Substitutions in a minibinder against a DUF1330 domain-containing protein

The surface covered by the binder is made up of several strands, a helix and the adjoining loops of a DUF1330 domain-containing protein from Pseudomonadota. It offers nonpolar side chains, accessible backbone groups and some positive charge. The binder is a helical miniprotein of 76 residues.

The target sequence, which may be one domain of the full protein, is: MAAYLVAICQVTNPNENFKKYAVESAKLMHAHGGEYIVRGAAHEVLKGDALQGKVAIISQFPDMDALQGFVTDEQYVNEVAPLREGTGIYDFACYEAAPPMP

The starting design is: SAEERAARLFSIASVYVAQEYDEDDPGSFDRVYNVIRRHFTLDELLIVIEAARKGGFKEVFEVTSRVYERMKKDQQ

Co-folded model of the target and the binder:
């Protein structure tokens, strides 16, 4: 069953570390079987303030084990994820796909 | 506010530049151009360019300025 990593981001300081984070996190995500299915600004914010001016990134993984393999990957945790420190405001969550309808 | 709007536009453009542009890949400019022209008006992009200039964000400034000039030419 597919799993989804959802990120809502606002970048405030796109320094060289941010650039490296963007490149290296994509490589590791793909290595764990992830694919971007949403990656950009909202077409329109229909209600509320939380998503205003934010980029949404939704990555699809083959299952939750693959997604968890990515987010717990030692290179990701120790070397890649820290690169985003001081570059912006980031919110992450993982979700399972909705069950198939009978 | 105008300042919050500028920060939001700058953030979005900065993400697209980081995601798509690689100065060592000549095809990467076409990718960043196509993404930015779909999400920004010329006036919005000028706001980004000024924010990048003021903040000293050289790559964002240079890439968005180049995108701006191409968008102007393509609209003529």

In the starting model, the binder's first helix supplies most of the interface, while its Phe57, in a loop, and its Glu59 and Val60, in the fourth helix, meet the target between Asn13 and Lys19. Each mutant is made from the running best, initially the starting design, and compared with it. All structures and all changes in binding come from computation, not experiment.

A7M leaves predicted affinity about where it was. Ala7, in the binder's first helix, only grazes the target's Gln10, and methionine adds an equally faint touch on Thr12. Meanwhile, the binder's Ser11 and Val60 lose contact with target Gln10 and Pro14, respectively. The longer side chain seems to find little to settle against, and alanine stays.

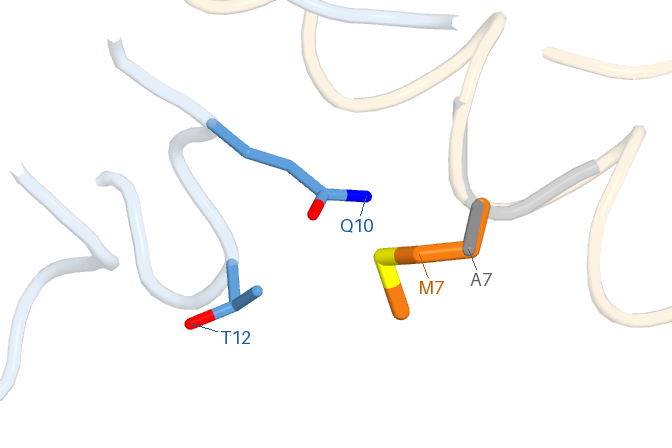
A7M beside target Gln10 and Thr12, with the old side chain in gray, the new one in orange and target residues in blue. Throughout, dashed lines are the polar contacts of just the one model drawn; the text goes by what most predictions agree on, which may be fewer bonds.

With S14Q, the design is far less likely to bind, by the model. Ser14 of the first helix rests against the target's Pro14, whereas the mutant cannot be placed reliably on the target, so its contacts are unknown. A plausible reading is that the helix approaches too closely here to accommodate glutamine. Serine is retained.

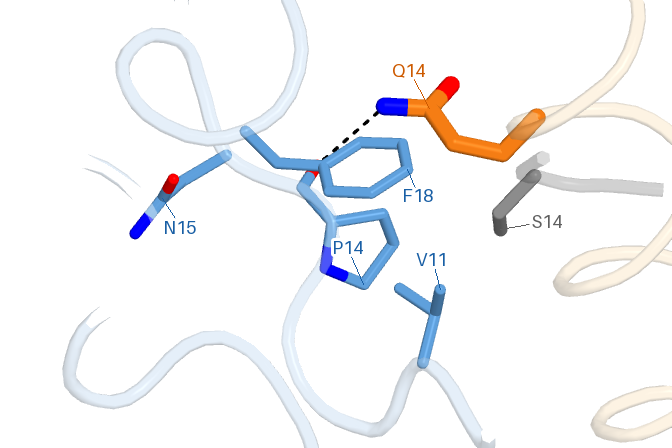
S14Q, shown with target Val11, Pro14, Asn15 and Phe18.

I12K is predicted to be strongly deleterious. The binder's Ile12, also in the first helix, lies against target Ala41 and Gly53, and with lysine there is no dependable model of the complex. The new positive charge may be unwelcome on a surface that includes the target's Arg39 and Lys54, although no contact demonstrates this. The starting design remains the running best.

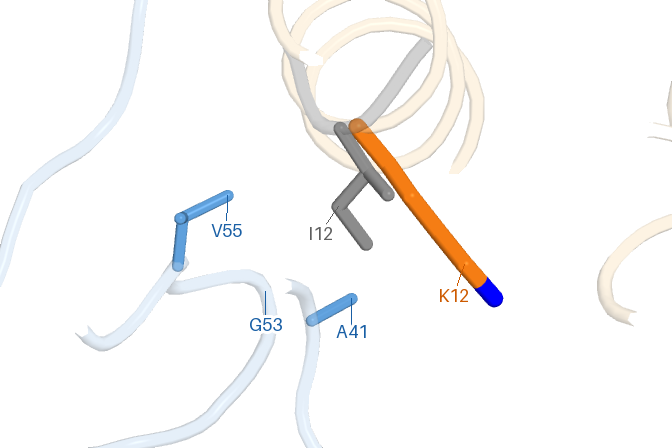
I12K, shown with target Ala41, Gly53 and Val55.

Predicted affinity rises sharply with Q19Y. Near the end of the binder's first helix, Gln19 touches only the target's Arg39; tyrosine keeps that contact and also reaches target Ala22, Tyr36 and Ile57. Its flat ring appears to fit between the target's helix and strands, covering nonpolar surface that glutamine leaves unused. The binder's Ile12 loses its contact with target Gly53, but the mutant becomes the running best, and Tyr19 is carried forward.

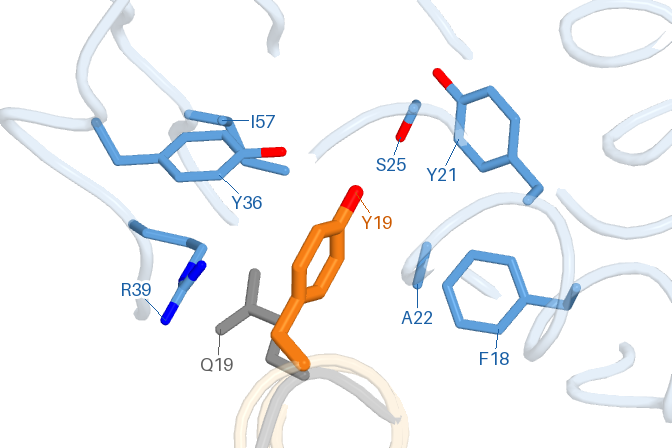
Q19Y among target Phe18, Tyr21, Ala22, Ser25, Tyr36, Arg39 and Ile57.

Y19W gives a much poorer predicted binder. Tryptophan still meets the target's Arg39 and Ile57, but exchanges Ala22 and Tyr36 for Gly40 and Val55. The binder also loses the contact of its Ser11 with target Gln10, the backbone hydrogen bond from its Ala18 to target Lys19, and the salt bridge from its Glu20 to target Arg39. The larger ring probably has to sit differently, disturbing the rest of the helix. Tyrosine is kept.

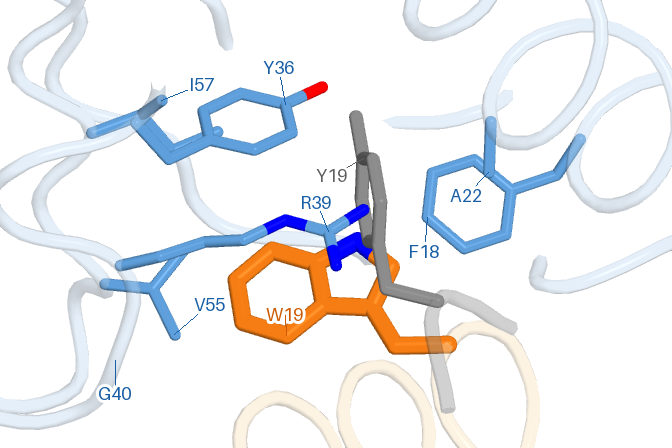
Y19W among target Phe18, Ala22, Tyr36, Arg39, Gly40, Val55 and Ile57.

E50D is predicted to be neutral. Position 50 lies in the binder's third helix, where neither glutamate nor aspartate makes a lasting contact with the target. Shortening a side chain outside the interface while preserving its charge would be expected to matter little, and the running best is unchanged.

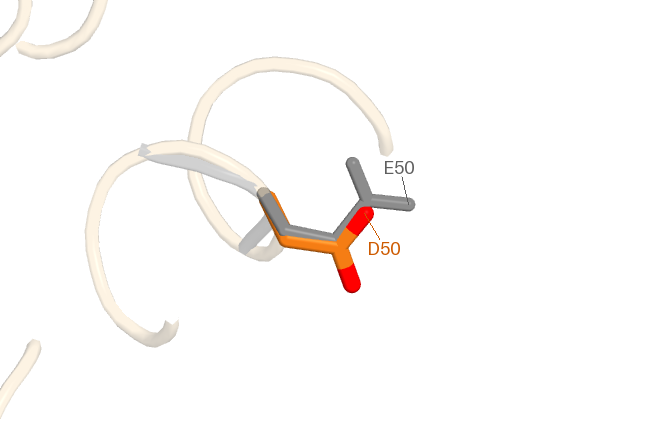
E50D, with no target residue near enough to be drawn.

I12E makes the design more likely to bind, by the model. Glutamate rests on the target's Ala41 just as isoleucine does. Around it, target Val11 gains a contact with the binder's Ser14 and loses one with its Val15; binder Arg8 leaves target Gln52, and binder Tyr16 loses its hydrogen bond to the Ala41 backbone. These shifts do not readily explain the gain. A negative charge may suit the basic residues in this region of the target, though Glu12 forms no salt bridge. The running best now carries Q19Y+I12E.

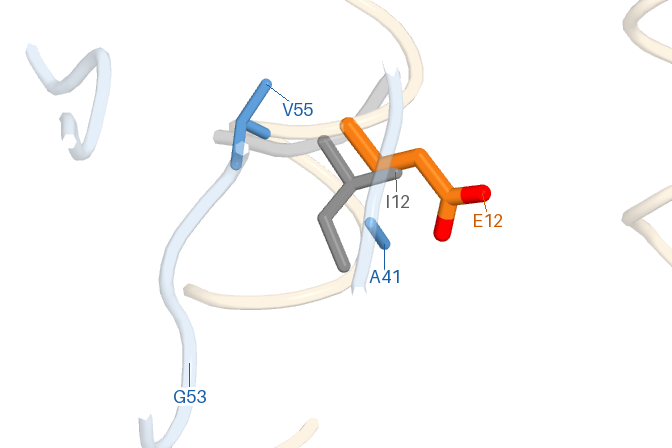
I12E, shown with target Ala41, Gly53 and Val55.

With S11L, predicted affinity falls steeply. Ser11, in the first helix, sits against the target's Gln10 and Val11 and forms a hydrogen bond with the Val11 backbone. The leucine side chain cannot make that bond and lies instead against target Thr12 and Pro14. Other contacts rearrange, with binder Arg8 leaving target Gly53 and binder Phe57 leaving target Asn13, among other changes. Both the added bulk and the lost polar anchor may contribute, and serine stays.

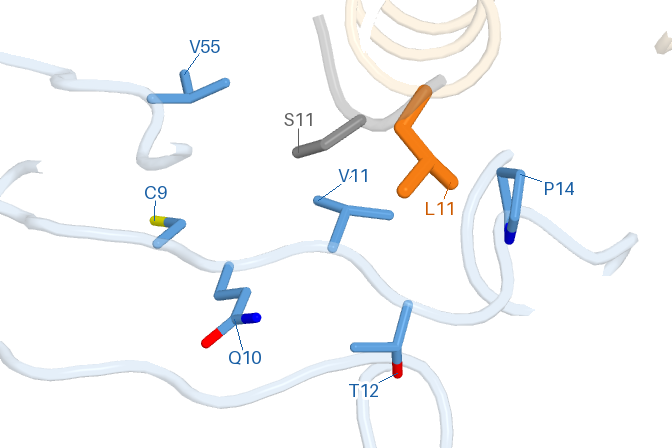
S11L beside target Cys9, Gln10, Val11, Thr12, Pro14 and Val55.

E20D has little effect on predicted binding. At the end of the binder's first helix, Glu20 forms a salt bridge with the target's Arg39, and aspartate preserves it. The pairing evidently tolerates an acid that is shorter by one methylene group, perhaps because arginine is long and flexible. The substitution is not carried forward.

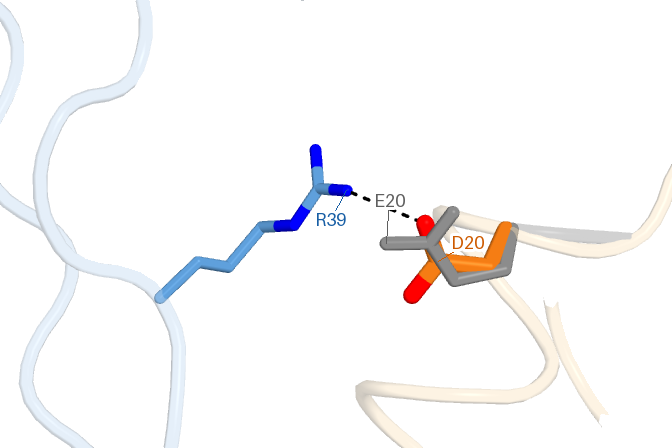
E20D beside target Arg39.

The H39R mutant is about as likely to bind as the running best, by the model. His39, in the binder's second helix, has no persistent partner on the target, whereas arginine reaches far enough to form a hydrogen bond with the backbone of target Ala41. The cost of ordering a flexible side chain and removing its water may offset that bond. Histidine is retained.

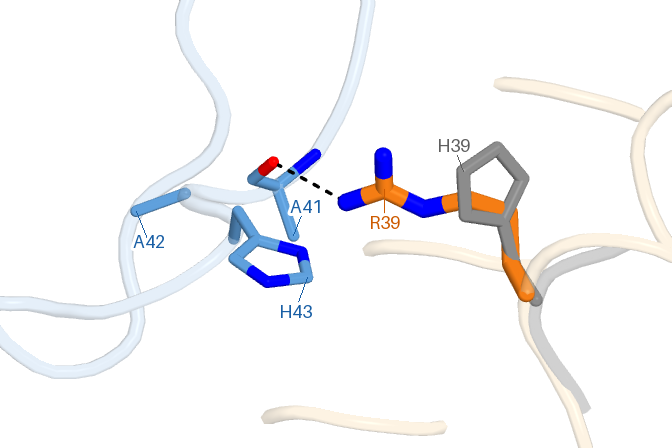
H39R, shown with target Ala41, Ala42 and His43.

V17A is a far poorer predicted binder. Val17 of the first helix engages the target's Lys19 through a backbone hydrogen bond, and alanine has no stable target contact. Binder Ala18 also loses its bond to that lysine, and binder Tyr19 parts from target Tyr36 and Ile57, while earlier residues of the helix gain contacts with target Gln52 and Gly53. Since alanine has the same backbone atoms, the effect is probably indirect: the valine side chain may support the packing that positions the helix. Valine stays.

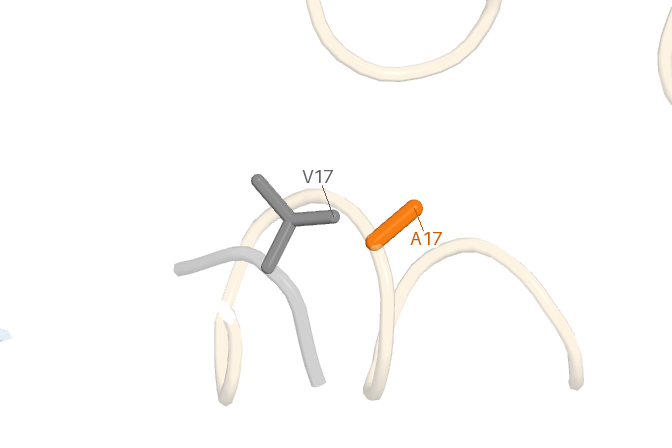
V17A, with no target residue close enough to appear.

E59Y is predicted to be roughly neutral. In the binder's fourth helix, Glu59 lies against the target's Lys19 and forms a salt bridge with it. Tyrosine still touches the lysine and, in place of the charge pair, contacts target Pro14 and bonds to its backbone. Elsewhere, gains and losses are mixed: binder Tyr16 recovers its hydrogen bond to target Ala41, for example, while binder Val17 loses its bond to target Lys19. The exchanges seem to balance, and glutamate is kept.

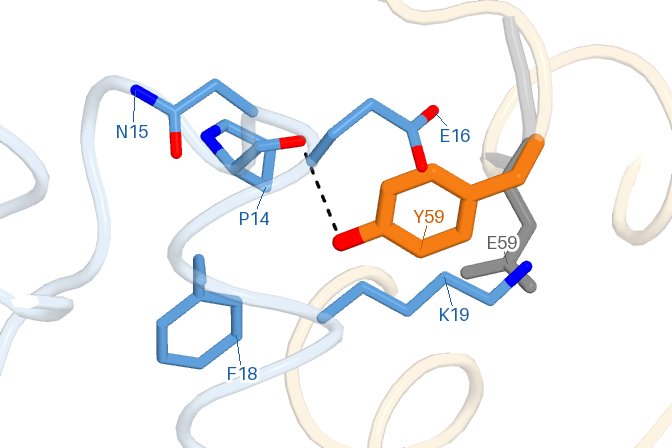
E59Y beside target Pro14, Asn15, Glu16, Phe18 and Lys19.

E12K causes a large fall in predicted affinity. Lysine touches the target's Ala41 as glutamate does, and the only interaction lost is the backbone hydrogen bond from binder Val17 to target Lys19. Lysine has now fared badly in place of both isoleucine and glutamate, while glutamate improves on isoleucine. That order suggests a preference for negative charge at binder position 12, acting beyond direct contact. Glu12 remains.

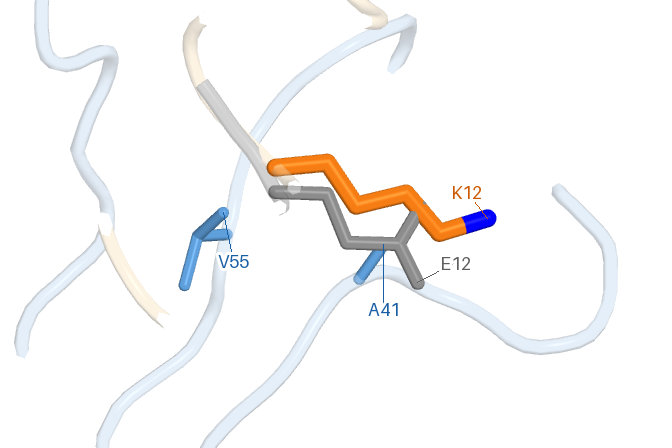
E12K, shown with target Ala41 and Val55.

Y19M leaves the design much less likely to bind, by the model. Of the target residues met by the binder's Tyr19, methionine keeps Tyr36 and Arg39 but misses Ala22 and Ile57. Hydrophobic character alone therefore seems insufficient, as a thin, flexible chain may not span the site in the way a rigid ring does. The running best keeps its tyrosine.

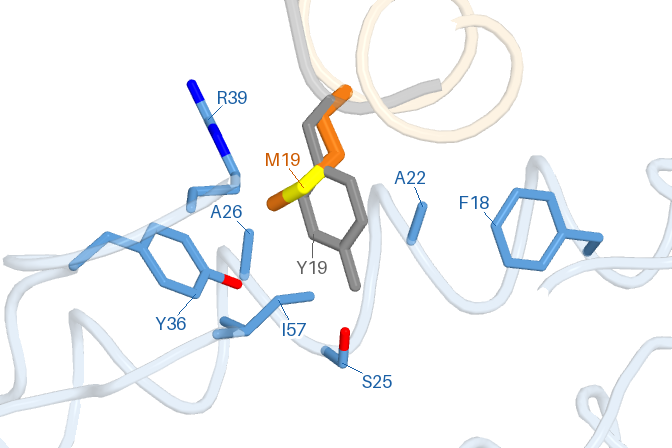
Y19M among target Phe18, Ala22, Ser25, Ala26, Tyr36, Arg39 and Ile57.

Y19A is predicted to be deleterious. Removing the ring leaves only the contact with target Arg39, consistent with a contribution from tyrosine's reach to target Ala22, Tyr36 and Ile57. The penalty is nevertheless milder than with methionine, which retains more of those partners, a difference the contacts do not explain. Alanine is not adopted.

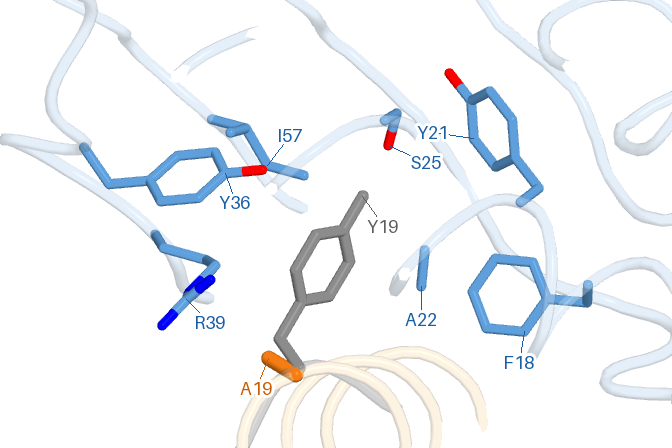
Y19A among target Phe18, Tyr21, Ala22, Ser25, Tyr36, Arg39 and Ile57.

A18W yields a much poorer predicted binder. Ala18, in the first helix, nestles against the target's Phe18 while its backbone forms a hydrogen bond with target Lys19. The tryptophan mutant has no trustworthy bound arrangement to inspect. Most likely, a space suited to a methyl group cannot take an indole ring without pushing the helix away, and alanine stays.

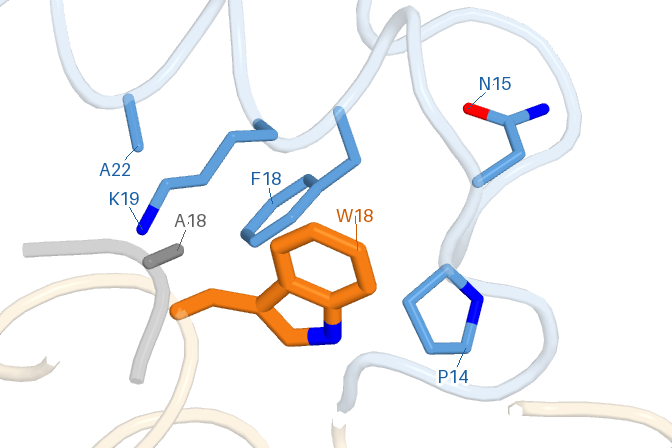
A18W beside target Pro14, Asn15, Phe18, Lys19 and Ala22.

Predicted affinity holds steady with F57Y. The binder's loop residue Phe57 lies over target Asn13 and Pro14; tyrosine preserves both contacts and adds a hydrogen bond to Asn13. Binder Tyr16 regains its bond to target Ala41, and binder Val15 replaces binder Ser14 against target Val11. The shared ring probably does the useful work, with the hydroxyl merely trading water for a protein partner. Phenylalanine is retained.

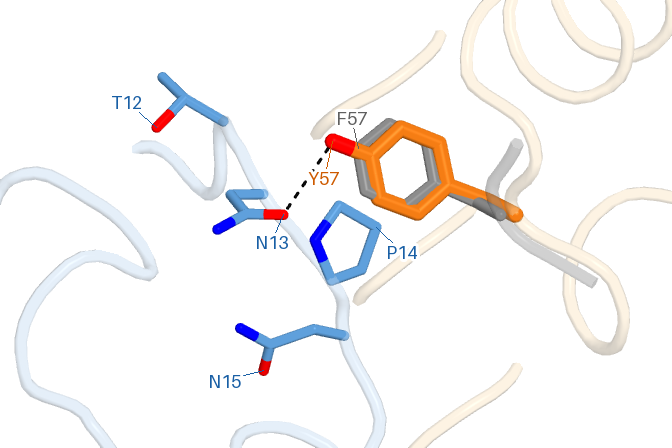
F57Y, shown with target Thr12, Asn13, Pro14 and Asn15.

S11N makes binding less likely, by the model. Asparagine keeps serine's contacts with target Gln10 and Val11, including the backbone hydrogen bond, and adds bonds to the backbones of target Cys9 and Gly53 and a contact with target Val55. The longer list of interactions does not account for the decline. Taken with the leucine result, it suggests that this position prefers a small side chain, even over a polar alternative. Serine is kept.

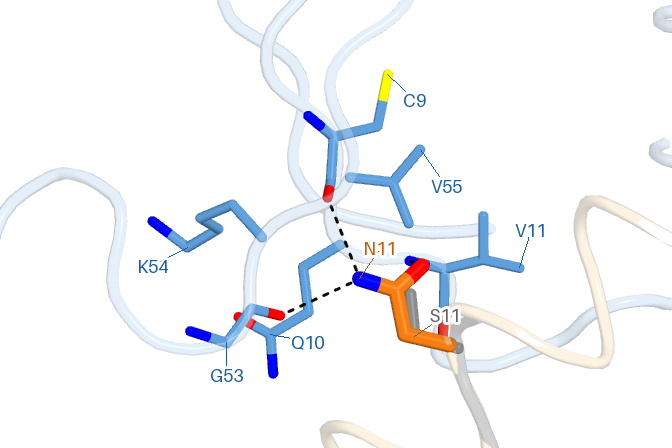
S11N beside target Cys9, Gln10, Val11, Gly53, Lys54 and Val55.

The best design overall is Q19Y+I12E, a far better predicted binder than the starting design, with a confidently modelled interface. Its sequence is: SAEERAARLFSEASVYVAYEYDEDDPGSFDRVYNVIRRHFTLDELLIVIEAARKGGFKEVFEVTSRVYERMKKDQQ

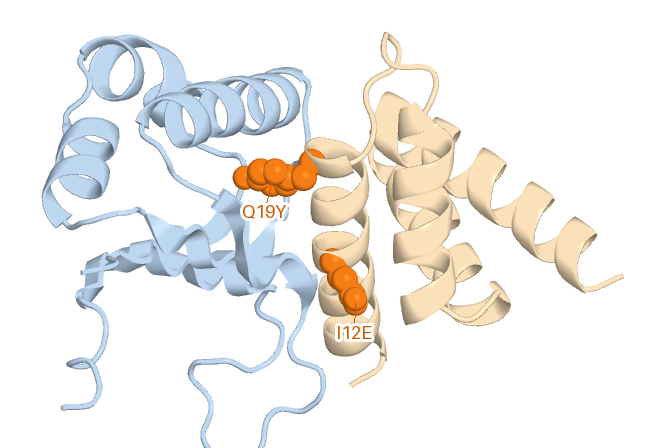
The whole final complex, with the target in pale blue, the binder in pale orange and the side chains introduced by Q19Y+I12E as orange spheres.

On this target, the predictions favor an interface carried by the binder's first helix. At position 19 they favor tyrosine, which spans target Ala22, Tyr36, Arg39 and Ile57, over glutamine, tryptophan, methionine or alanine. At position 12, beside target Ala41, they favor glutamate and strongly disfavor lysine. Small residues are preferred where the helix appears to run closest: binder Ser11 at the backbone of target Val11, binder Ser14 against target Pro14, and binder Ala18 against target Phe18. The binder's Val17 is best left intact, probably as structural support.

The surrounding positions are more tolerant in the model. Either acid serves at binder position 20, phenylalanine or tyrosine at 57, and glutamate or tyrosine at 59, while the substitutions tried at 7, 39 and 50 make little difference. What the predictions counsel against is enlarging the small residues of the first helix, trimming its Val17, placing a positive charge at position 12, or assuming that an extra hydrogen bond will by itself raise predicted affinity.